Designing a minibinder against invasion protein IalB

The surface our binder covers on IalB, an invasion protein from Mesorhizobium, takes in an exposed strand near the N-terminus, the loops on either side, and the end of the C-terminal helix.

The target sequence: MPSAPDLRRSRNASSINCSSGSSTAELQCQVSQNLTEAKTGQRVLTVTVRRDKGNGSLAMLLALPHGLFLPSGASYQIDQGQKTTVAIQTSDQNGAYAAAPLSPELIAAMKAGTNLNIGMESVTRKPVTIPVSLAGFTAAIDKLEAIK

The 94-residue starting binder: EEDFPLYIIRKILEKDPVAITVDIEPFEDEDGNEYSTYTISRNGSPVLNMIESSDGYIWAKSPDKEKYKKLTKKELEELVDGIKTFDEFLDYFN

Structure prediction before any mutation:
């Protein structure tokens, strides 16, 4: 029998996650990237792209750690481009959450860019920036849009 | 163009809705060809691994097995047509 393909990790950091409920055949899919601190394994940031329920357009959701100065919100910036602030809207025991619409212009910029820089402030007002690789974003978003 | 492994999973779920997750990750071989791996989980535990290779074959196994079964898309559709439940689908790979 031939062997399965000999695989190695892609330079693409994004994954697609789908889920179903116990009463429907529908799969709800999203693109996500989960970043952890290398030494501790502690989750630092999750960036999720999924369809907004209300209008079918894409949105970017940020799952942020606790310990932030909430009034400053979060920000995103592609490479050295314009920084956009988004409000932190909700929280639970796992962290704080913000969302931004993904306009066609933002999607195009993400497809052309190298890093999505996520900014926030600690409780002591120290700025924190976490670069998120956009390697493989085009393939992931195209696959998400082809599902259904 | 529809993702074929997810299309197969939807066909099974149409017969037998169950709560699952599917995690799809990219990998590449040493020649730079990209592949997608699929991990299907139920109750937080993996129950099936699948790979779609660039030549159109689907490789699948239970997580506790070492060897993949290699299937064409047609063979996989025929398998799904012949089952009634998600557990029957999983049992083929045990």
């Amino acid at each position: 029998m031939p062997s399965a393909p000999d695989l190695r990790r892609s330079r693409n950091a994004s994954s697609i996650n789908c889920s179903s409920g116990s009463s429907t055949a529908e799969l709800q899919c999203q693109v996500s990237q989960n970043l952890t601190e290398a030494k501790t394994g502690q989750r630092v940031l999750t960036v999720t792209v999924r369809r907004d329920k209300g209008n079918g357009s894409l949105a970017m959701l940020l799952a942020l750690p606790h310990g932030l100065f909430l009034p400053s919100g979060a920000s995103y910036q592609i490479d050295q481009g314009q920084k956009t602030t988004v409000a932190i809207q909700t929280s639970d025991q796992n962290g704080a959450y913000a969302a931004a619409p993904l306009s066609p212009e933002l999607i195009a910029a993400m497809k052309a860019g190298t890093n999505l820089n996520i900014g926030m402030e600690s409780v002591t007002r120290k700025p924190v920036t976490i670069p998120v690789s956009l390697a493989g974003f085009t393939a992931a978003i195209d696959k998400l849009e082809a599902i259904k | 163009e529809e993702d074929f492994p997810l299309y197969i999973i939807r066909k099974i779920l149409e017969k037998d809705p169950v709560a699952i997750t599917v995690d799809i990750e990219p990998f590449e071989d040493e020649d730079g060809n990209e592949y997608s791996t699929y991990t299907i989980s139920r109750n937080g535990s993996p129950v099936l691994n699948m790979i779609e290779s660039s030549d159109g074959y689907i490789w699948a196994k239970s997580p506790d097995k070492e060897k993949y079964k290699k299937l064409t898309k047609k063979e996989l559709e025929e398998l799904v047509d012949g089952i009634k439940t998600f557990d029957e689908f999983l049992d083929y790979f045990n």

The binder's first strand pairs with target I16, C18 and S20, while its first helix lies against target L27 and I147. Every structure here, and every verdict on whether binding rises, falls or holds, is computed rather than measured. Each step modifies the working design, the best so far. Changes always refer to the binder.

We begin with L13Y+E30K. Binder L13, in the first helix, rests on target A25 and L27, while loop residue E30 has no lasting contact. If we make these changes, do we lose affinity?

Prediction: yes, affinity falls sharply. The tyrosine reaches target S20, A25 and E26 and hydrogen-bonds to the T24 backbone, but leaves L27, and binder E14 and P17 lose their hold on that loop. K30 only grazes target D6. The ring may be too bulky here, so we keep the starting design.

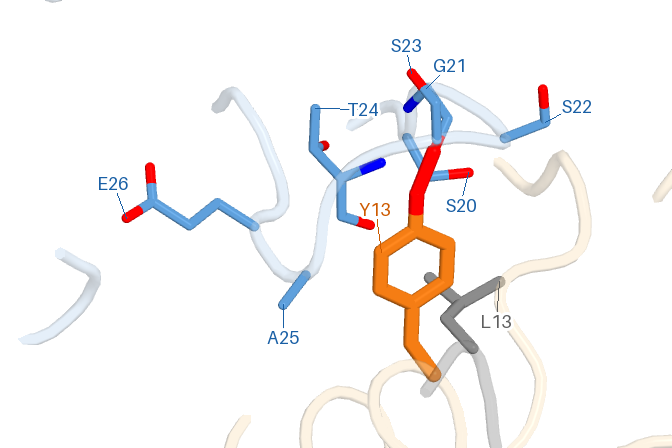
L13Y beside target S20 through E26, with the old side chain gray, the new one orange and target residues blue. Each close-up shows one of several predicted models, with close polar atoms joined by dashes; a bond that most other predictions lack is treated as absent in the text.

In the first strand, binder I20 and I24 form backbone hydrogen bonds with target S20 and I16, respectively, and I24 also leans on I16. Would I20M+I24N be a gain or a loss for binding?

Prediction: a loss. The backbone bonds survive, but N24 gives up the packing against I16. Both replacements also remove β-branched side chains, which generally favor strands, so either could be responsible.

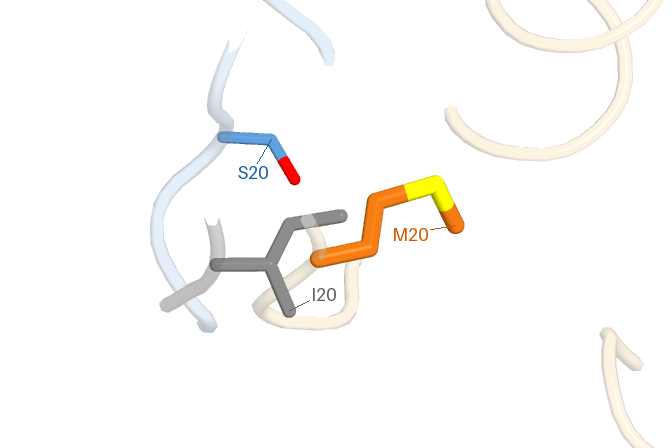
I20M with target S20.

Binder E14, in the helix, touches target A25, and E25, in the first strand, brushes target S15. Does E14D+E25P weaken the interaction?

Prediction: yes, it weakens it greatly. The binder shifts, with P25 meeting target N12 and G136, D14 grazing S22, and binder I20 pairing with C18. Proline has no backbone NH and may disturb the strand enough to push the pairing out of register.

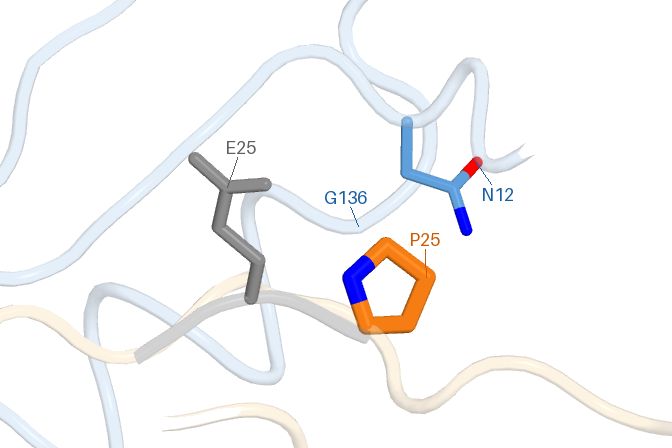
E25P near target N12 and G136, with the old binder laid onto the new pose.

Now take F27M+K70F. Binder F27, in the first strand, sits against target L7, while K70, in the fifth, has no steady partner. Which better describes this variant, a stronger binder than the working design or a weaker one?

Prediction: a stronger binder. M27 keeps the L7 contact and F70 covers target M1 and P2. Binder P26 and E28 gain hydrogen bonds to target S10, and W59 gains one to the P2 backbone. Together the changes seem to secure the target's N-terminal tail, and both carry forward.

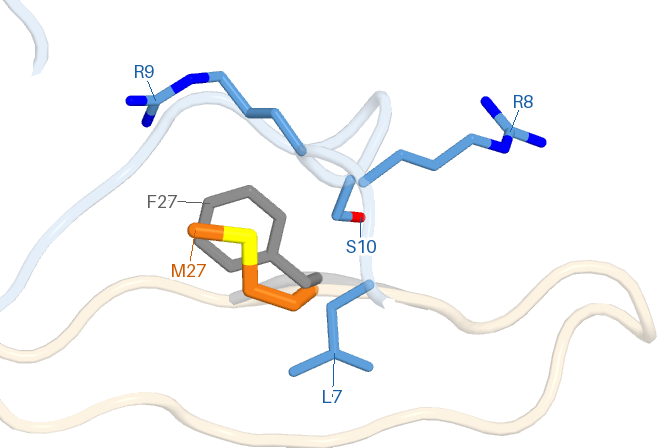
F27M with target L7, R8, R9 and S10.

Binder loop residue D3 forms a salt bridge with target K143, and L13 still rests on A25 and L27. Claim: D3P+L13G binds better than the working design. Agree or disagree?

Prediction: agree, it binds better. P3 lies against K143 without the salt bridge, G13 hardly reaches A25, and binder S36 gains a hydrogen bond to K143. With so much contact given up, the gain is hard to explain, although proline may steady the approach to the helix. We keep both changes.

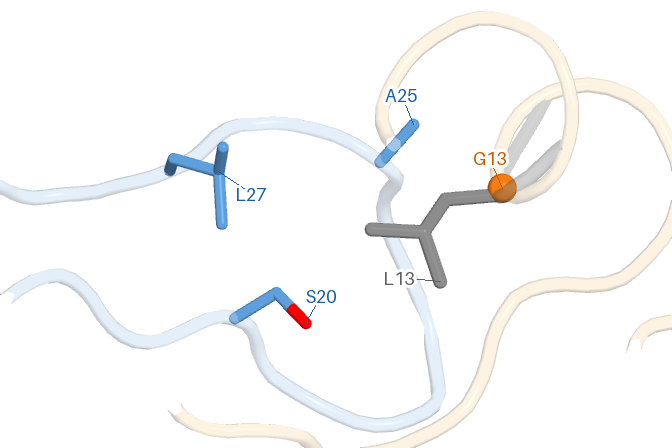
L13G with target S20, A25 and L27.

Binder L6, in the helix, nestles against target L27 and I147, and F70 covers target M1 and P2. If we make L6D+F70M, do we lose affinity?

Prediction: yes, a great deal of it. D6 retains only I147, and M70 only P2. The likelier culprit is the aspartate, since placing a charge against a greasy patch is costly.

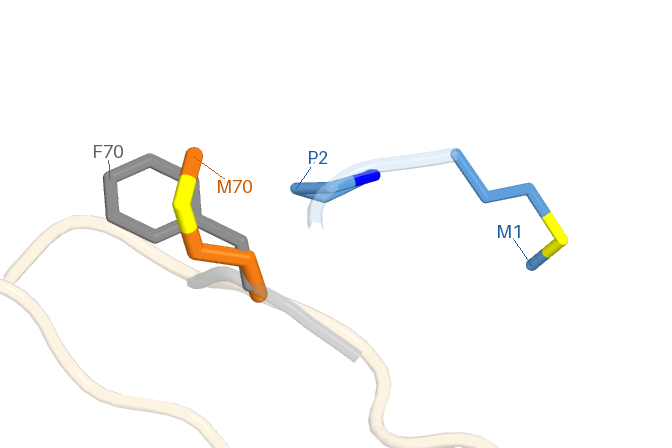
F70M with target M1 and P2.

Binder R10, in the helix, sits near the like charge of target K148, and loop residue A19 touches target G21. Would R10H+A19I be a gain or a loss?

Prediction: a large loss. H10 trades the repulsion for contact with target L27, but I19 only skims S19, S20 and G21, and binder P17 loses target S23. Perhaps isoleucine is too big for this turn, though the two effects cannot be separated.

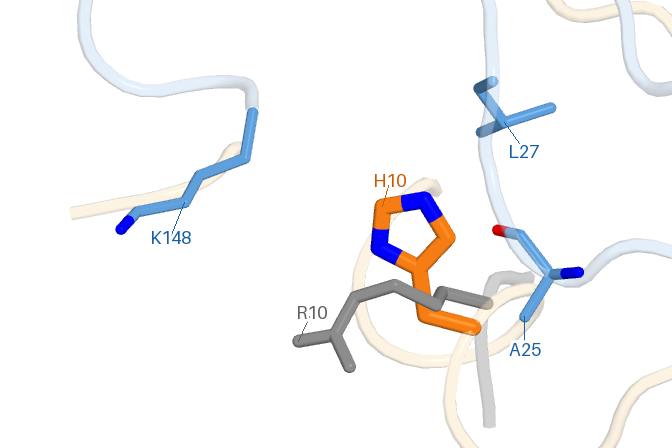
R10H with target A25, L27 and K148.

In the first strand, binder P26 makes a backbone hydrogen bond with target S10 and touches S14. E52, in the third, has no steady contact. Does P26M+E52D weaken the interaction?

Prediction: yes, it weakens it. M26 reaches A140 and K143 on the target helix, but the S10 bond disappears, and D52 finds no partner. The new packing may not repay the lost backbone bond.

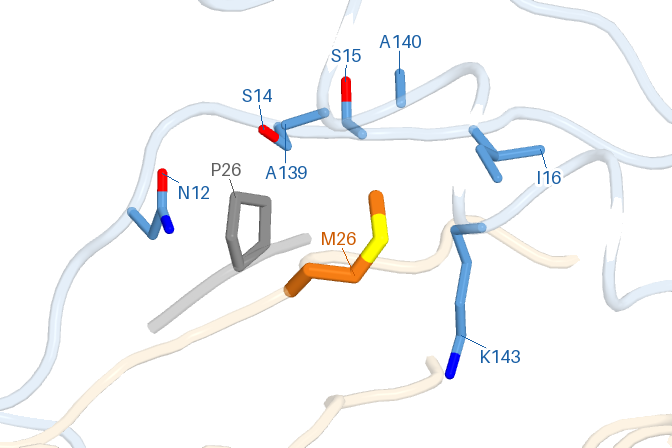
P26M with target N12, S14, S15, I16, A139, A140 and K143.

Binder I20 still pairs with target S20, while K61, in the fourth strand, makes no regular contact. Is I20L+K61E a stronger binder or a weaker one?

Prediction: a much weaker one. The model cannot place the binder with confidence, so we have no new contacts to read. As with I20M, losing β-branching may matter, but so may the charge reversal at 61.

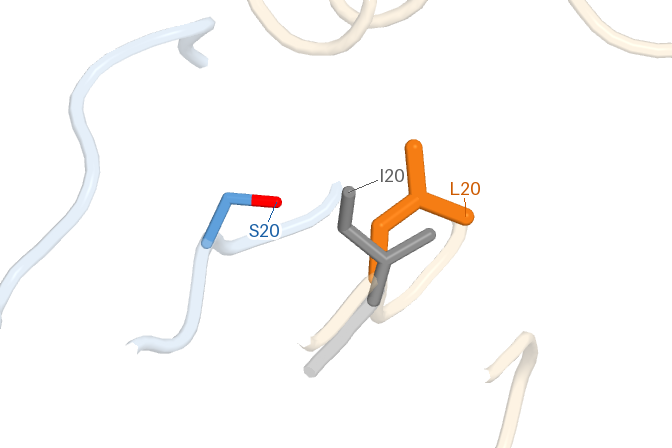
I20L with target S20, the variant laid onto the earlier design's pose.

Binder E14 now just brushes target A25, and E30 brushes target D6 and R8. Claim: E14N+E30Q is a better binder. Agree or disagree?

Prediction: disagree; it is about equal. N14 still skims A25, and Q30 skims D6. These peripheral charges apparently contribute little, and the working design stays.

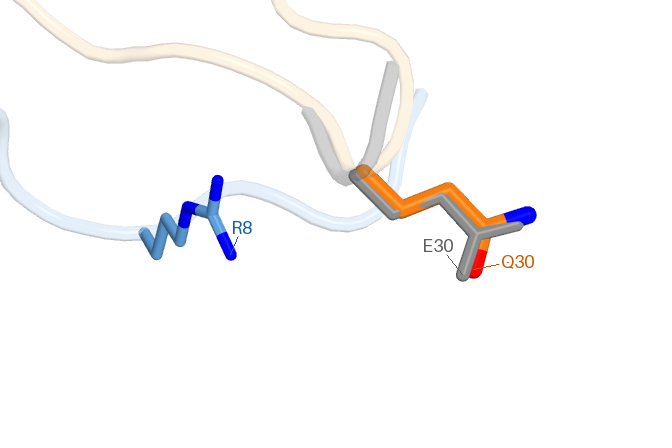
E30Q with target R8.

Near the binder's N-terminus, E2 lightly touches target A146, I147 and K148, and L6 lies against L27 and I147. If we make E2D+L6F, do we lose affinity?

Prediction: yes, it drops steeply. D2 hydrogen-bonds to the K148 backbone and F6 adds target C18 and C29, while binder S36 loses its bond to K143. More contact need not mean a better fit: the ring may crowd the patch, or the shorter acid may be at fault.

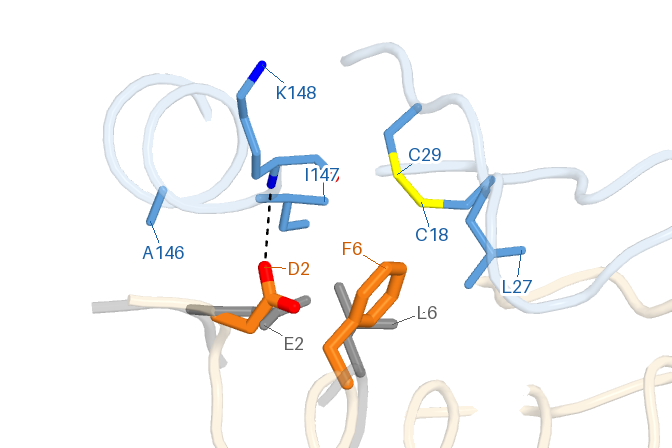
L6F+E2D with target C18, L27, C29, A146, I147 and K148.

We return to E2 and E30, both in loops and both in only glancing contact with the target. Would E2D+E30L be a gain or a loss?

Prediction: a heavy loss. D2 grazes the same three residues as E2, and L30 grazes target D6, so the contacts offer little explanation. Having appeared in two poor variants, E2D is a suspect, which also leaves L6F's part uncertain.

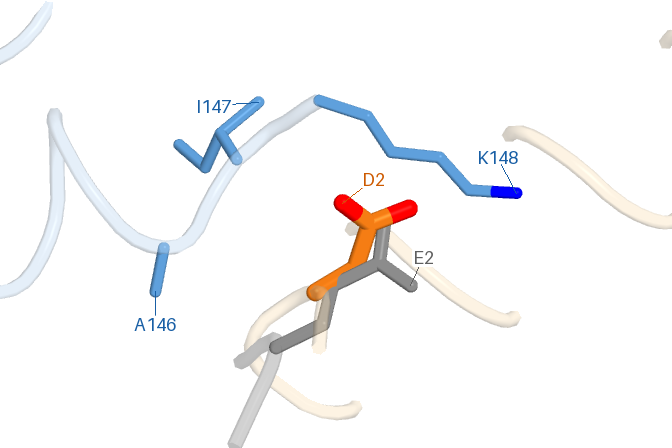
E2D with target A146, I147 and K148.

Binder G13 scarcely meets target A25, and P26 holds S10 and touches S14. Does G13L+P26Q weaken the interaction?

Prediction: no, it is essentially unaffected. L13 recovers A25 and L27, while Q26 keeps the S10 pairing, adds another hydrogen bond there and touches N12. Unless the two effects cancel, leucine's packing at 13 counts for little. Neither change is kept.

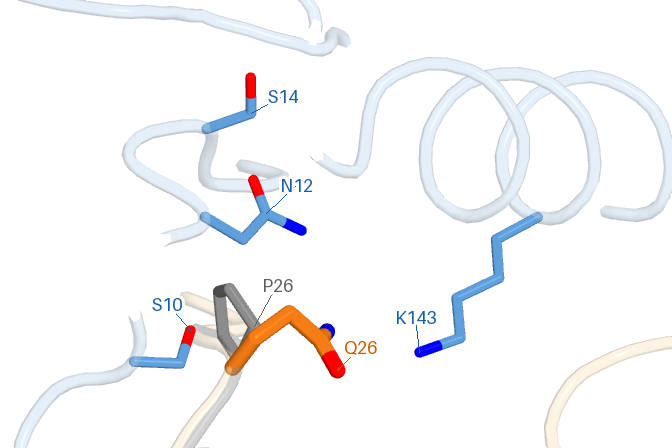
P26Q with target S10, N12, S14 and K143.

Consider P26F+F70M, with P26 again against target S10 and S14, and F70 against M1 and P2. Is this a stronger binder or a weaker one?

Prediction: a stronger binder. F26 keeps the S10 pairing, adds a second bond, and settles among target N12, S14, I16, A139, A140 and K143. M70 touches only P2. The ring probably drives the gain, since it reaches the helix as methionine did while holding S10 as glutamine did, although no variant isolates it. Both changes join the working design.

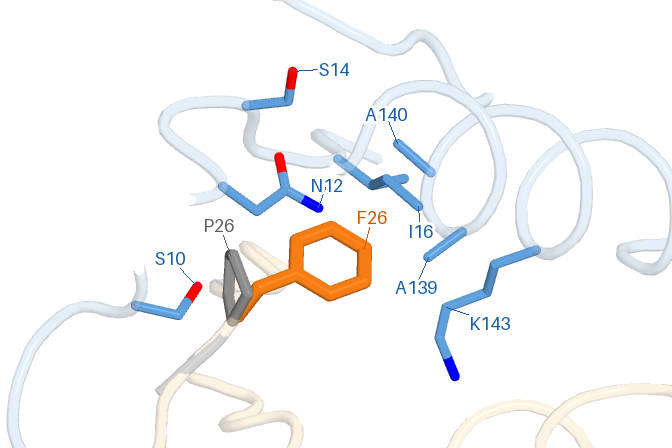
P26F with target S10, N12, S14, I16, A139, A140 and K143.

Binder E14 and E30 remain at the rim, near target A25 and target D6 and R8, respectively. Claim: E14K+E30K is a better binder. Agree or disagree?

Prediction: disagree; it is about the same, and we leave it aside. Both lysines make the same faint contacts as the glutamates. This tolerance suggests that L13Y caused the loss when it accompanied E30K.

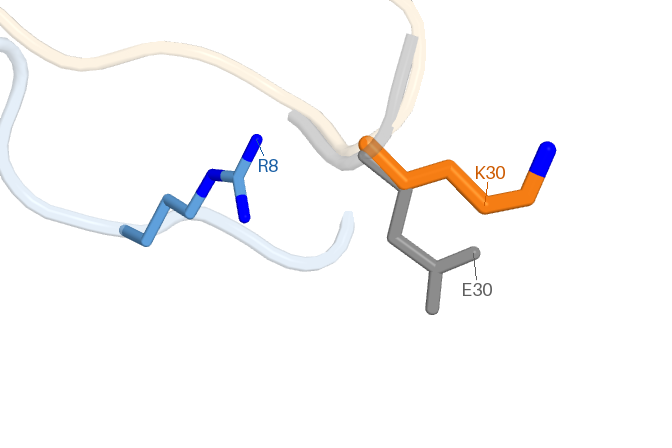
E30K with target R8.

The best design overall carries D3P+L13G+P26F+F27M+K70M. Its interface is modelled with confidence, and it is predicted to bind far better than the start.

Its sequence: EEPFPLYIIRKIGEKDPVAITVDIEFMEDEDGNEYSTYTISRNGSPVLNMIESSDGYIWAKSPDKEKYKMLTKKELEELVDGIKTFDEFLDYFN

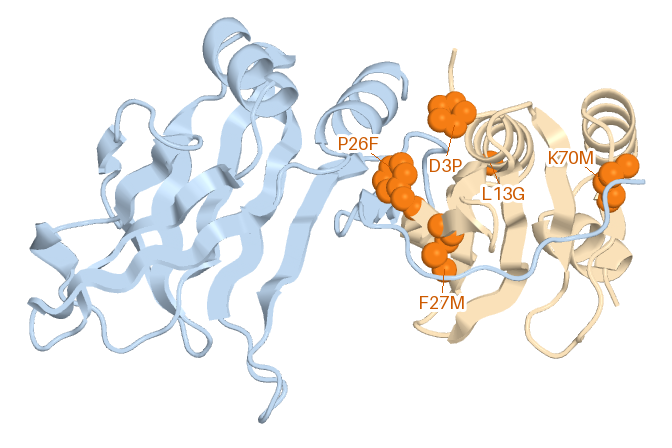
The final complex, with the target pale blue, the binder pale orange and side chains that differ from the start as orange spheres.

What does this target want? The predictions favor a binder strand paired in register with target S20, C18, I16, S10 and R8, with isoleucine at binder positions 20 and 24 and phenylalanine at 26, between the target's strand and helix. They favor nonpolar cover for the target's N-terminal tail, from M27, W59 and phenylalanine or methionine at 70. At the target's C-terminal end, they favor the combination of binder E2, P3 and L6. Positions 14 and 30 tolerate several polar side chains, and 13 accepts glycine or leucine.

The predictions argue against proline at 25, a charge at 6, tyrosine at 13, aspartate at 2 and giving up the S10 backbone bond. They also give reason for caution in replacing R10 or A19. Because changes came in pairs, each of these preferences remains an inference.